The target was a host nuclease inhibitor protein from Rhodoblastus, or possibly one domain of it. Its binding site spanned a largely nonpolar helix face, a neighbouring patch of strands and the surrounding loops.

Target sequence: MSFIAYADRTGVIGFAKKCPAGALPIARHADLERLKSQVSALARVGHDNKTLLVPGVPEAENSDQAVDAMVNFTNRVSARLQEASR

Starting design, a 91-residue minibinder: LSKKEKRAFSEFFAALDSVFLFAPGLITQEDMEEGMRLFFILVSYLKKEGRGKDAYYFIKESKNKVSSKRMKDTIESMLAFLRKVLGIPHQ

Predicted complex (target, then binder):
């Protein structure tokens, strides 16, 4: 039902229903043409420091909040890993 | 990068690396998408603060500290994408 845009380890951008292992998921959208447009906009960001690298409204308002969000994700993964390692 | 920021990246990479090594089914594709979105949000704010290249080089050094092929490939994919969006020449 939806498409994912990804970057592979050689820098090639691809579009598929699932992100290949080792590739980097960039964005997801139900409409392939909209997804291509979003990814093209991200490629232009290298010349503009005002635009975030994510589509939509980010969950964090600054780098400190972004750090906290990533730490919380990491803690959830680590907790699952500890649970599974028995 | 601050010590807090460096730890956040390092622990994020280390946790995913451990999953890929020991429990690859533990996280879903949706979990990976969430993790990568959070990674990009942090890098975006570092970029806005003029610290995008600092983040890039720290992430590049982190590749040597992970063990799984999947995590090394994922970090390389991150670096390749960041070179494009940050204007960093390859090589």
């Amino acid at each position: 039902m939806s498409f994912i845009a990804y970057a592979d380890r050689t820098g090639v951008i691809g579009f598929a229903k699932k992100c290949p292992a080792g590739a980097l998921p960039i964005a997801r959208h139900a409409d392939l043409e909209r997804l291509k447009s979003q990814v093209s906009a991200l490629a232009r960001v290298g010349h503009d420091n005002k635009t975030l690298l994510v589509p939509g409204v980010p969950e964090a308002e600054n780098s400190d909040q972004a750090v906290d969000a990533m730490v919380n994700f990491t803690n959830r993964v680590s907790a699952r890993l500890q649970e599974a390692s028995r | 990068l601050s010590k807090k920021e460096k730890r956040a990246f390092s622990e994020f990479f280390a946790a995913l690396d451990s999953v890929f090594l020991f429990a690859p089914g533990l996280i879903t594709q949706e979990d990976m998408e969430e993790g990568m979105r959070l990674f990009f949000i942090l890098v975006s704010y570092l970029k806005k603060e003029g610290r995008g290249k600092d983040a890039y080089y720290f992430i590049k050094e982190s590749k040597n500290k992970v063990s799984s092929k999947r995590m090394k490939d994922t970090i390389e994919s991150m670096l390749a994408f960041l070179r494009k969006v940050l204007g960093i020449p390859h090589q």

All structures and effects on binding were computed rather than measured.

## Candidate 1: E33D

E33D shortened Glu33 in binder helix 2, which lay against target Ile4 and Pro25 and formed a salt bridge with Arg28. The binder bearing E33D was predicted to underperform the running best. Asp33 kept the bridge but lost the packing, suggesting that reach mattered beyond charge alone.

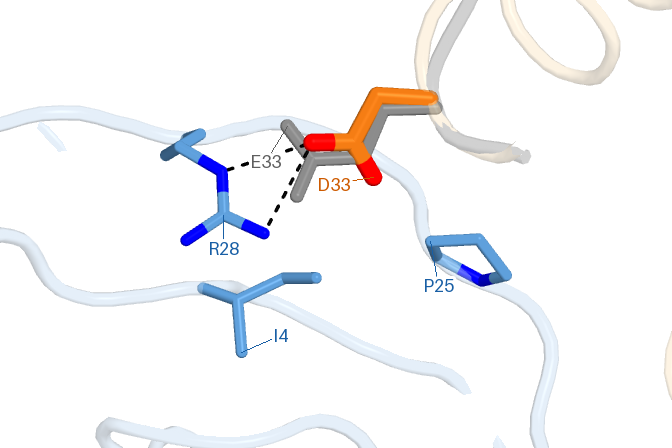
E33D, with the old side chain gray, the new one orange, and target Ile4, Pro25 and Arg28 blue. Throughout, dashed lines are the polar contacts of just the one model drawn; the text counts only contacts that most of the models share.

## Candidate 2: S67K

S67K replaced Ser67, a binder loop residue without a lasting target contact. With this edit, binding was expected to be comparable to the running best. Lys67 found no partner either, which probably explained the tolerance.

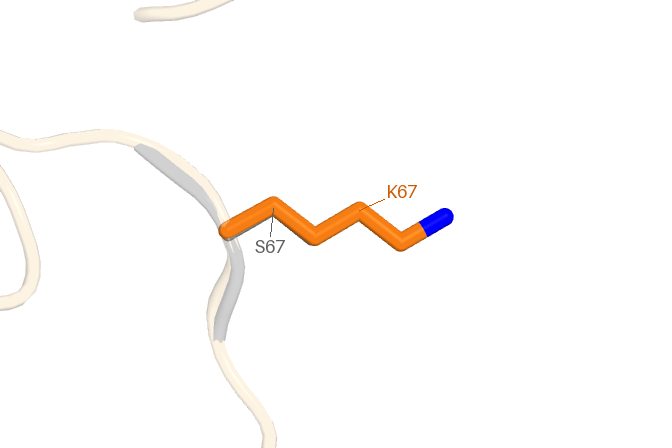
S67K, with no target residue close enough to draw.

## Candidate 3: A8F+E34I+T74S

Binder Ala8 grazed target Val67, Met70 and Val71; binder Glu34 touched target Phe73 and paired with Arg76; binder Thr74 shared a backbone hydrogen bond with target Gly22. The variant was predicted to be far less able to bind than the running best. It could not be placed reliably on the target. Crowding at position 8 or a lost salt bridge was plausible, but neither was isolated.

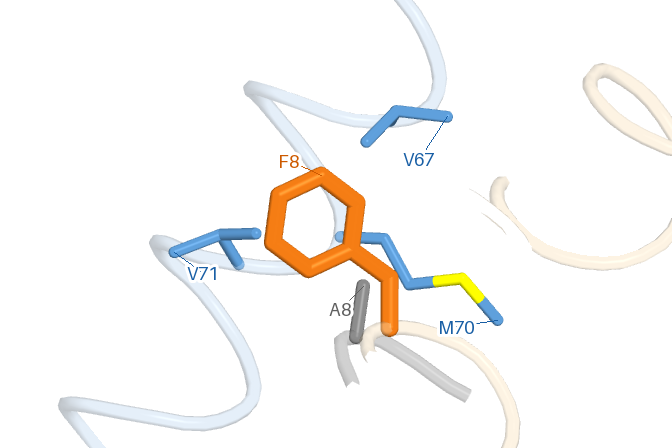
A8F with target Val67, Met70 and Val71.

## Candidate 4: F12Y+E49Y+D73T

Binder Phe12 rested on target Met70 and Phe73, binder Glu49 hydrogen-bonded to target Ser63, and binder Asp73 touched target Gly22 and paired with Arg9. When these edits were introduced, predicted affinity fell. Tyr12 kept its partners, Tyr49 moved to target Glu61 and Asn62, and Thr73 touched Arg9 without a salt bridge. Binder Arg37 also lost hydrogen bonds, leaving the cause unresolved.

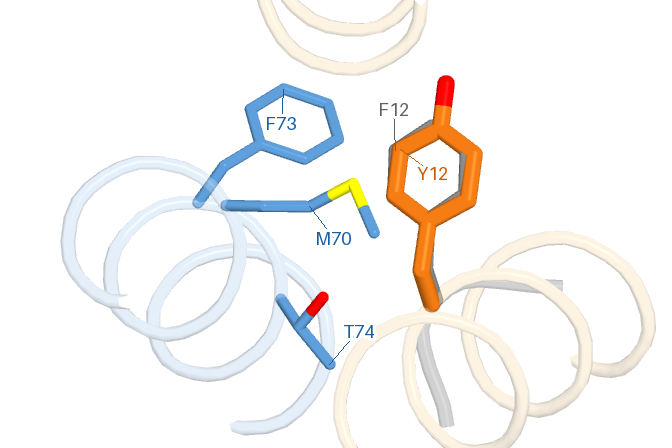
F12Y with target Met70, Phe73 and Thr74.

## Candidate 5: E33S

E33S replaced binder Glu33, the partner of target Ile4, Pro25 and Arg28. Computed affinity stood below that of the running best. Ser33 only brushed Pro25 and Arg28. Together with E33D, this suggested that glutamate's length let it pack and pair charges simultaneously.

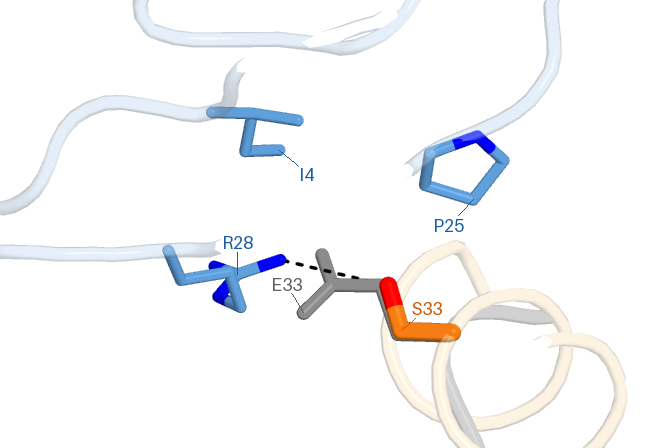
E33S with target Ile4, Pro25 and Arg28.

## Candidate 6: T74I

T74I altered Thr74 in binder helix 4, whose backbone bonded to that of target Gly22. Relative to the running best, the edit kept modelled affinity at baseline. Ile74 retained the bond and leaned on Gly22, consistent with a contact needing no threonine hydroxyl.

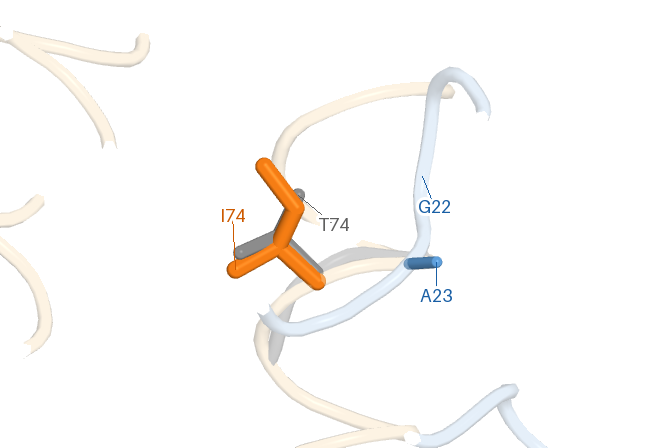
T74I with target Gly22 and Ala23.

## Candidate 7: E5N+F12Y+Q29R

Binder Glu5 skimmed target Ser63 and Val67, binder Phe12 met target Met70 and Phe73, and binder Gln29 touched target Lys18. The edited binder underperformed the running best in the predictions. Asn5 remained peripheral, Tyr12 kept its packing and Arg29 bonded to the target's Cys19 backbone, while binder Arg37 lost contacts. Both candidates containing F12Y fared worse, but the added hydroxyl was never tested alone.

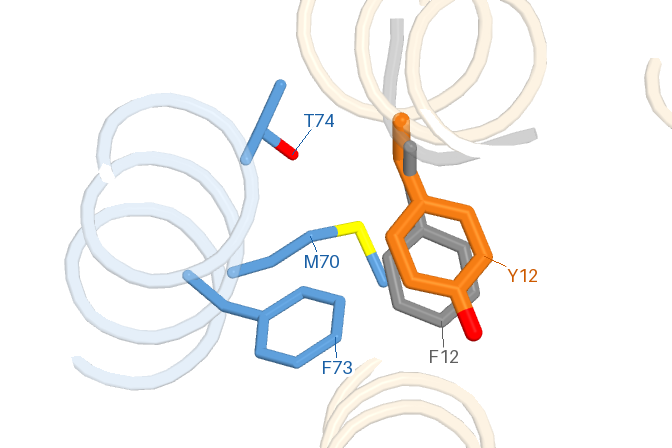
F12Y beside target Met70, Phe73 and Thr74.

## Candidate 8: G87S

G87S added a side chain to Gly87, a binder loop residue with no persistent partner. With this edit, binding was expected to match the running best. Ser87 hydrogen-bonded to target His47, perhaps gaining little over bonding to water.

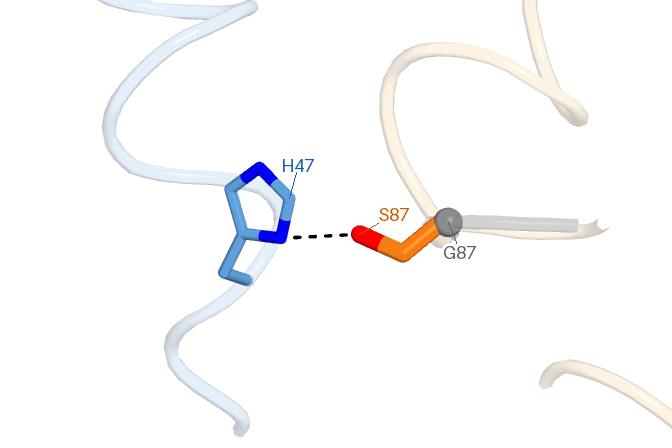
G87S with target His47.

## Candidate 9: K4L

K4L replaced Lys4 in binder helix 1, which touched target Val67 and formed a salt bridge with Asp68. The variant was predicted to be about as able to bind as the running best. Leu4 merely grazed Val67, so the bridge appeared dispensable.

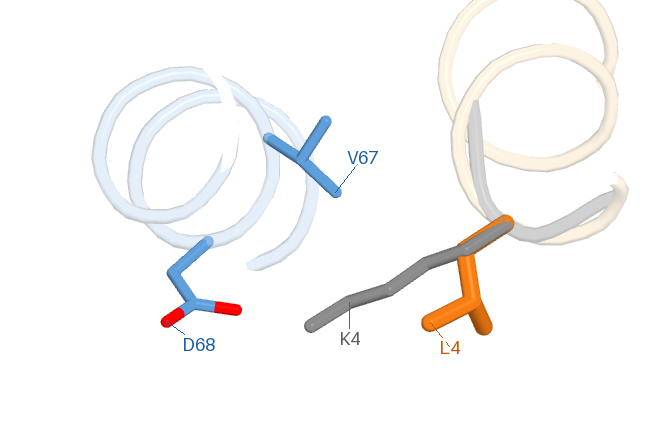
K4L with target Val67 and Asp68.

## Candidate 10: R37L+F81V+V85Q

Binder Arg37 engaged target Val54, Glu59 and the backbone of Pro55 and Val57. Binder Phe81 covered target Ala7, Leu24 and Ile26, while binder Val85 met target Gly46 and Leu53. When the edits were made, modelled affinity dropped. Leu37 retained only Val54, Val81 shifted to target Gly11, and Gln85 to target Ala43. Lost polar bonds and lost aromatic packing could both have contributed.

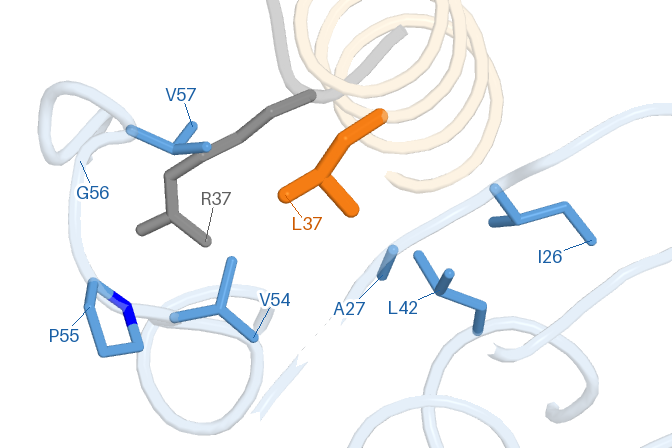
R37L with target residues including Val54, Pro55 and Val57.

## Candidate 11: V85L

V85L enlarged binder Val85, which touched target Leu53 and shared a backbone hydrogen bond with Gly46. Predicted affinity stood level with that of the running best. Leu85 lost the bond but stayed on Leu53, suggesting that either nonpolar side chain sufficed.

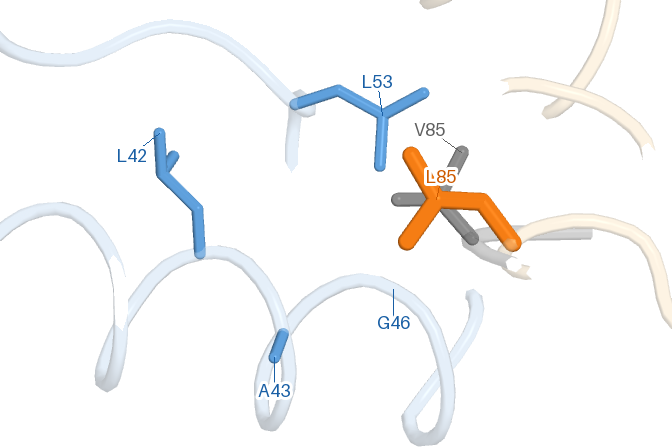
V85L with target Leu42, Ala43, Gly46 and Leu53.

## Candidate 12: E76V

E76V removed the charge of Glu76 in binder helix 4, which lay along target Arg9. Against the running best, it kept computed affinity at baseline. Val76 still touched Arg9, so this contact probably did not depend on charge.

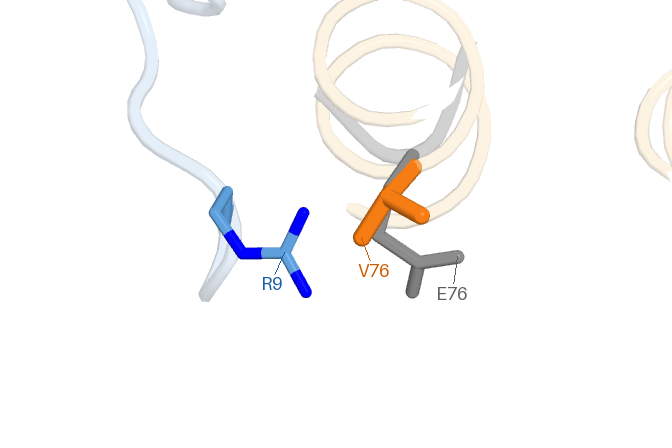
E76V with target Arg9.

## Candidate 13: L16P+R37H+R70K

Binder Leu16 grazed target Phe73, binder Arg37 held the target loop from Val54 to Glu59, and binder Arg70 touched target Ala21. The binder bearing these edits was predicted to underperform the running best. Pro16 and His37 made only glancing contacts, and Lys70 none that lasted. Helix strain from proline or release of the loop might have been responsible.

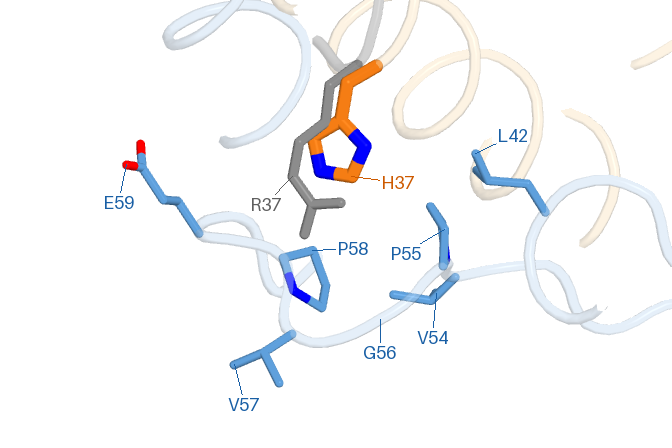
R37H with target Leu42 and Val54 through Glu59.

## Candidate 14: F40N

F40N put a small polar residue in place of Phe40, which rested on target Leu24 and Leu53 from binder helix 2. With this edit, binding was expected to be better, and the candidate became the running best. Asn40 lightly touched target Leu24, Pro25, Ile26 and Val54, while binder Lys47 picked up Leu53. These contacts did not clearly explain the gain.

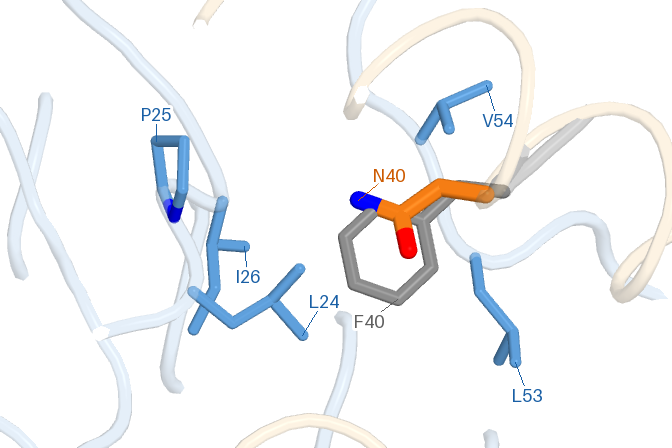
F40N with target Leu24, Pro25, Ile26, Leu53 and Val54.

## Candidate 15: L38P

L38P replaced Leu38 in binder helix 2, which sat against target Ala69, Met70 and Phe73. The variant was predicted to be far less able to bind than the running best. Pro38 kept Ala69 and Met70 but lost Phe73, and binder Arg37 lost its bonds to target Pro55, Val57 and Glu59. Proline, which cannot donate a backbone hydrogen bond, may have shifted the helix unfavourably in this sequence.

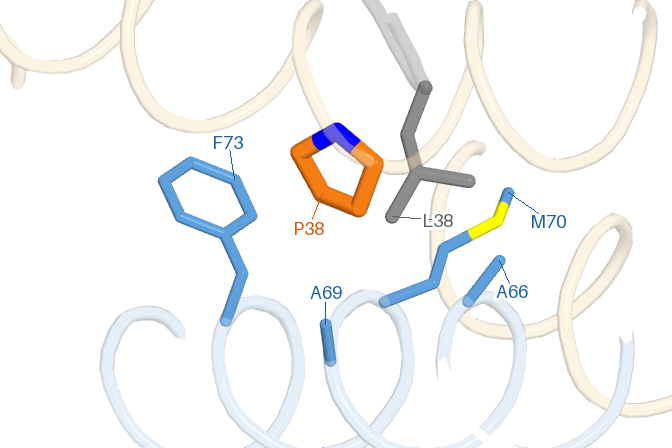
L38P with target Ala66, Ala69, Met70 and Phe73.

## Candidate 16: V19S+L38P+N40F

Binder Val19 touched target Leu81, binder Leu38 met target Ala69, Met70 and Phe73, and binder Asn40 skimmed the patch around target Leu24. When the edits were combined, predicted affinity rose, and all three entered the running best.

Ser19 only grazed target Val77 and Leu81, Pro38 kept all of leucine's partners, and the restored Phe40 contacted target Leu24, Ile26, Val54 and Val57. Binder helix 1 also changed partners, with Lys4, Glu5 and Ala8 engaging target Asp64, Ser63 and Val67, respectively. Since L38P alone had fared far worse, Ser19, Phe40 or both probably allowed an arrangement that accommodated proline.

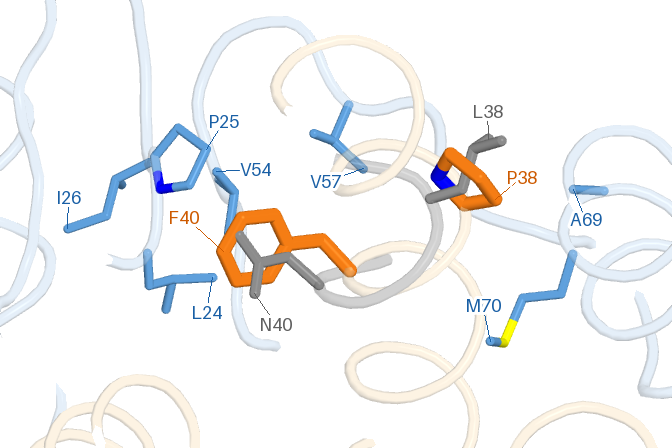
N40F+L38P with target residues including Leu24, Ile26, Val54, Val57, Ala69 and Met70.

## Candidate 17: R70Y

R70Y replaced Arg70 in binder helix 4, which touched target Ala21. Modelled affinity stood level with that of the running best. Tyr70 made the same contact, which apparently required no positive charge.

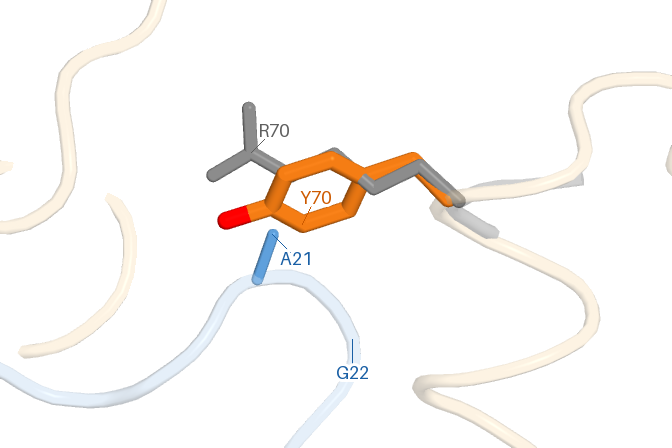
R70Y with target Ala21 and Gly22.

## Candidate 18: E5K+L42I+K84E

Binder Glu5 hydrogen-bonded to target Ser63, binder Leu42 lay on target Ala66 and Met70, and binder Lys84 bonded to the target's Gly11 backbone. With the running best as the baseline, the edits lowered predicted affinity. Ile42 kept its partners and, like Lys5, touched target Val67, while Glu84 only brushed target Ala43. The hydrogen bonds lost with the charge reversals were a possible cause, though no edit was isolated.

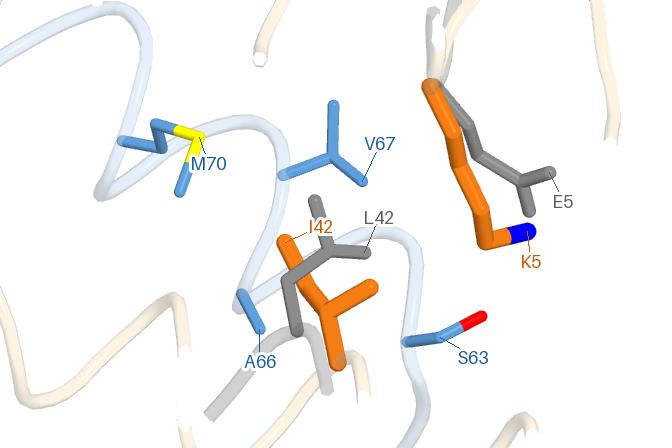
L42I+E5K with target Ser63, Ala66, Val67 and Met70.

## Candidate 19: G35Q

G35Q enlarged Gly35 in binder helix 2, which lay just within reach of target Phe73. The binder bearing G35Q was predicted to underperform the running best. Gln35 grazed target Phe73 and Val77, while binder Phe12 and Leu16 lost Phe73 and binder Ile27 lost Val77. The added bulk probably disturbed its neighbours' packing.

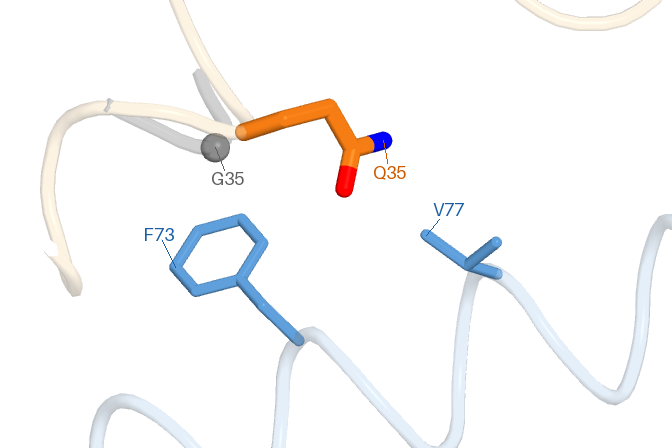
G35Q with target Phe73 and Val77.

## Final design

Candidate 16 was the overall best, with far better predicted binding than the start. Because position 40 had reverted to phenylalanine, it differed from the start only by V19S+L38P.

Final sequence: LSKKEKRAFSEFFAALDSSFLFAPGLITQEDMEEGMRPFFILVSYLKKEGRGKDAYYFIKESKNKVSSKRMKDTIESMLAFLRKVLGIPHQ

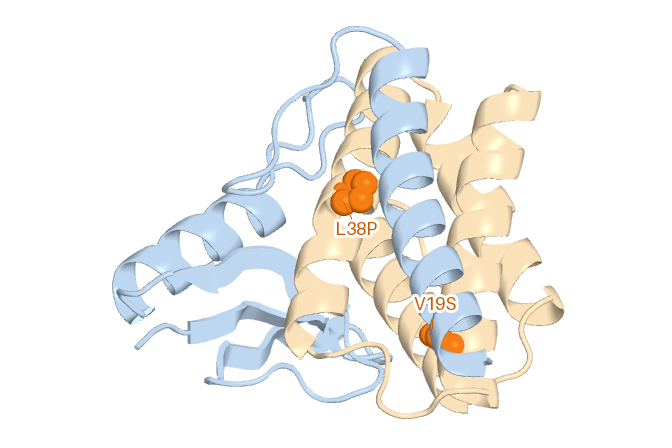
The final complex, with the target pale blue, the binder pale orange and side chains differing from the start as orange spheres.

## What the predictions favored

The predictions favored nonpolar coverage of two target surfaces. Binder Phe9, Phe12, Leu16, Pro38 and Leu42 covered the helix around target Met70 and Phe73, with Gly35 apparently leaving room for them. Binder Met36, Phe40, Met78 and Phe81 covered the strand patch around target Leu24. Pro38 was favored only alongside Ser19 and Phe40, whereas asparagine beat phenylalanine at position 40 in the starting sequence, so these positions were best judged together.

Among the binder's polar residues, the clearest preference was for a long acidic side chain at position 33, facing target Arg28. Binder Glu34 paired with target Arg76, and binder Arg37 and Lys84 donated hydrogen bonds to the target backbone, although support for keeping these came only from combined edits. Binder positions 4, 67, 70, 74, 76, 85 and 87 tolerated the single edits tried, without gain. The predictions argued against shortening binder Glu33, adding bulk at Gly35 or introducing Pro38 without its accompanying residues and, less certainly, against adding a hydroxyl to Phe12, shrinking Phe81 or reversing the charges of Glu5 and Lys84.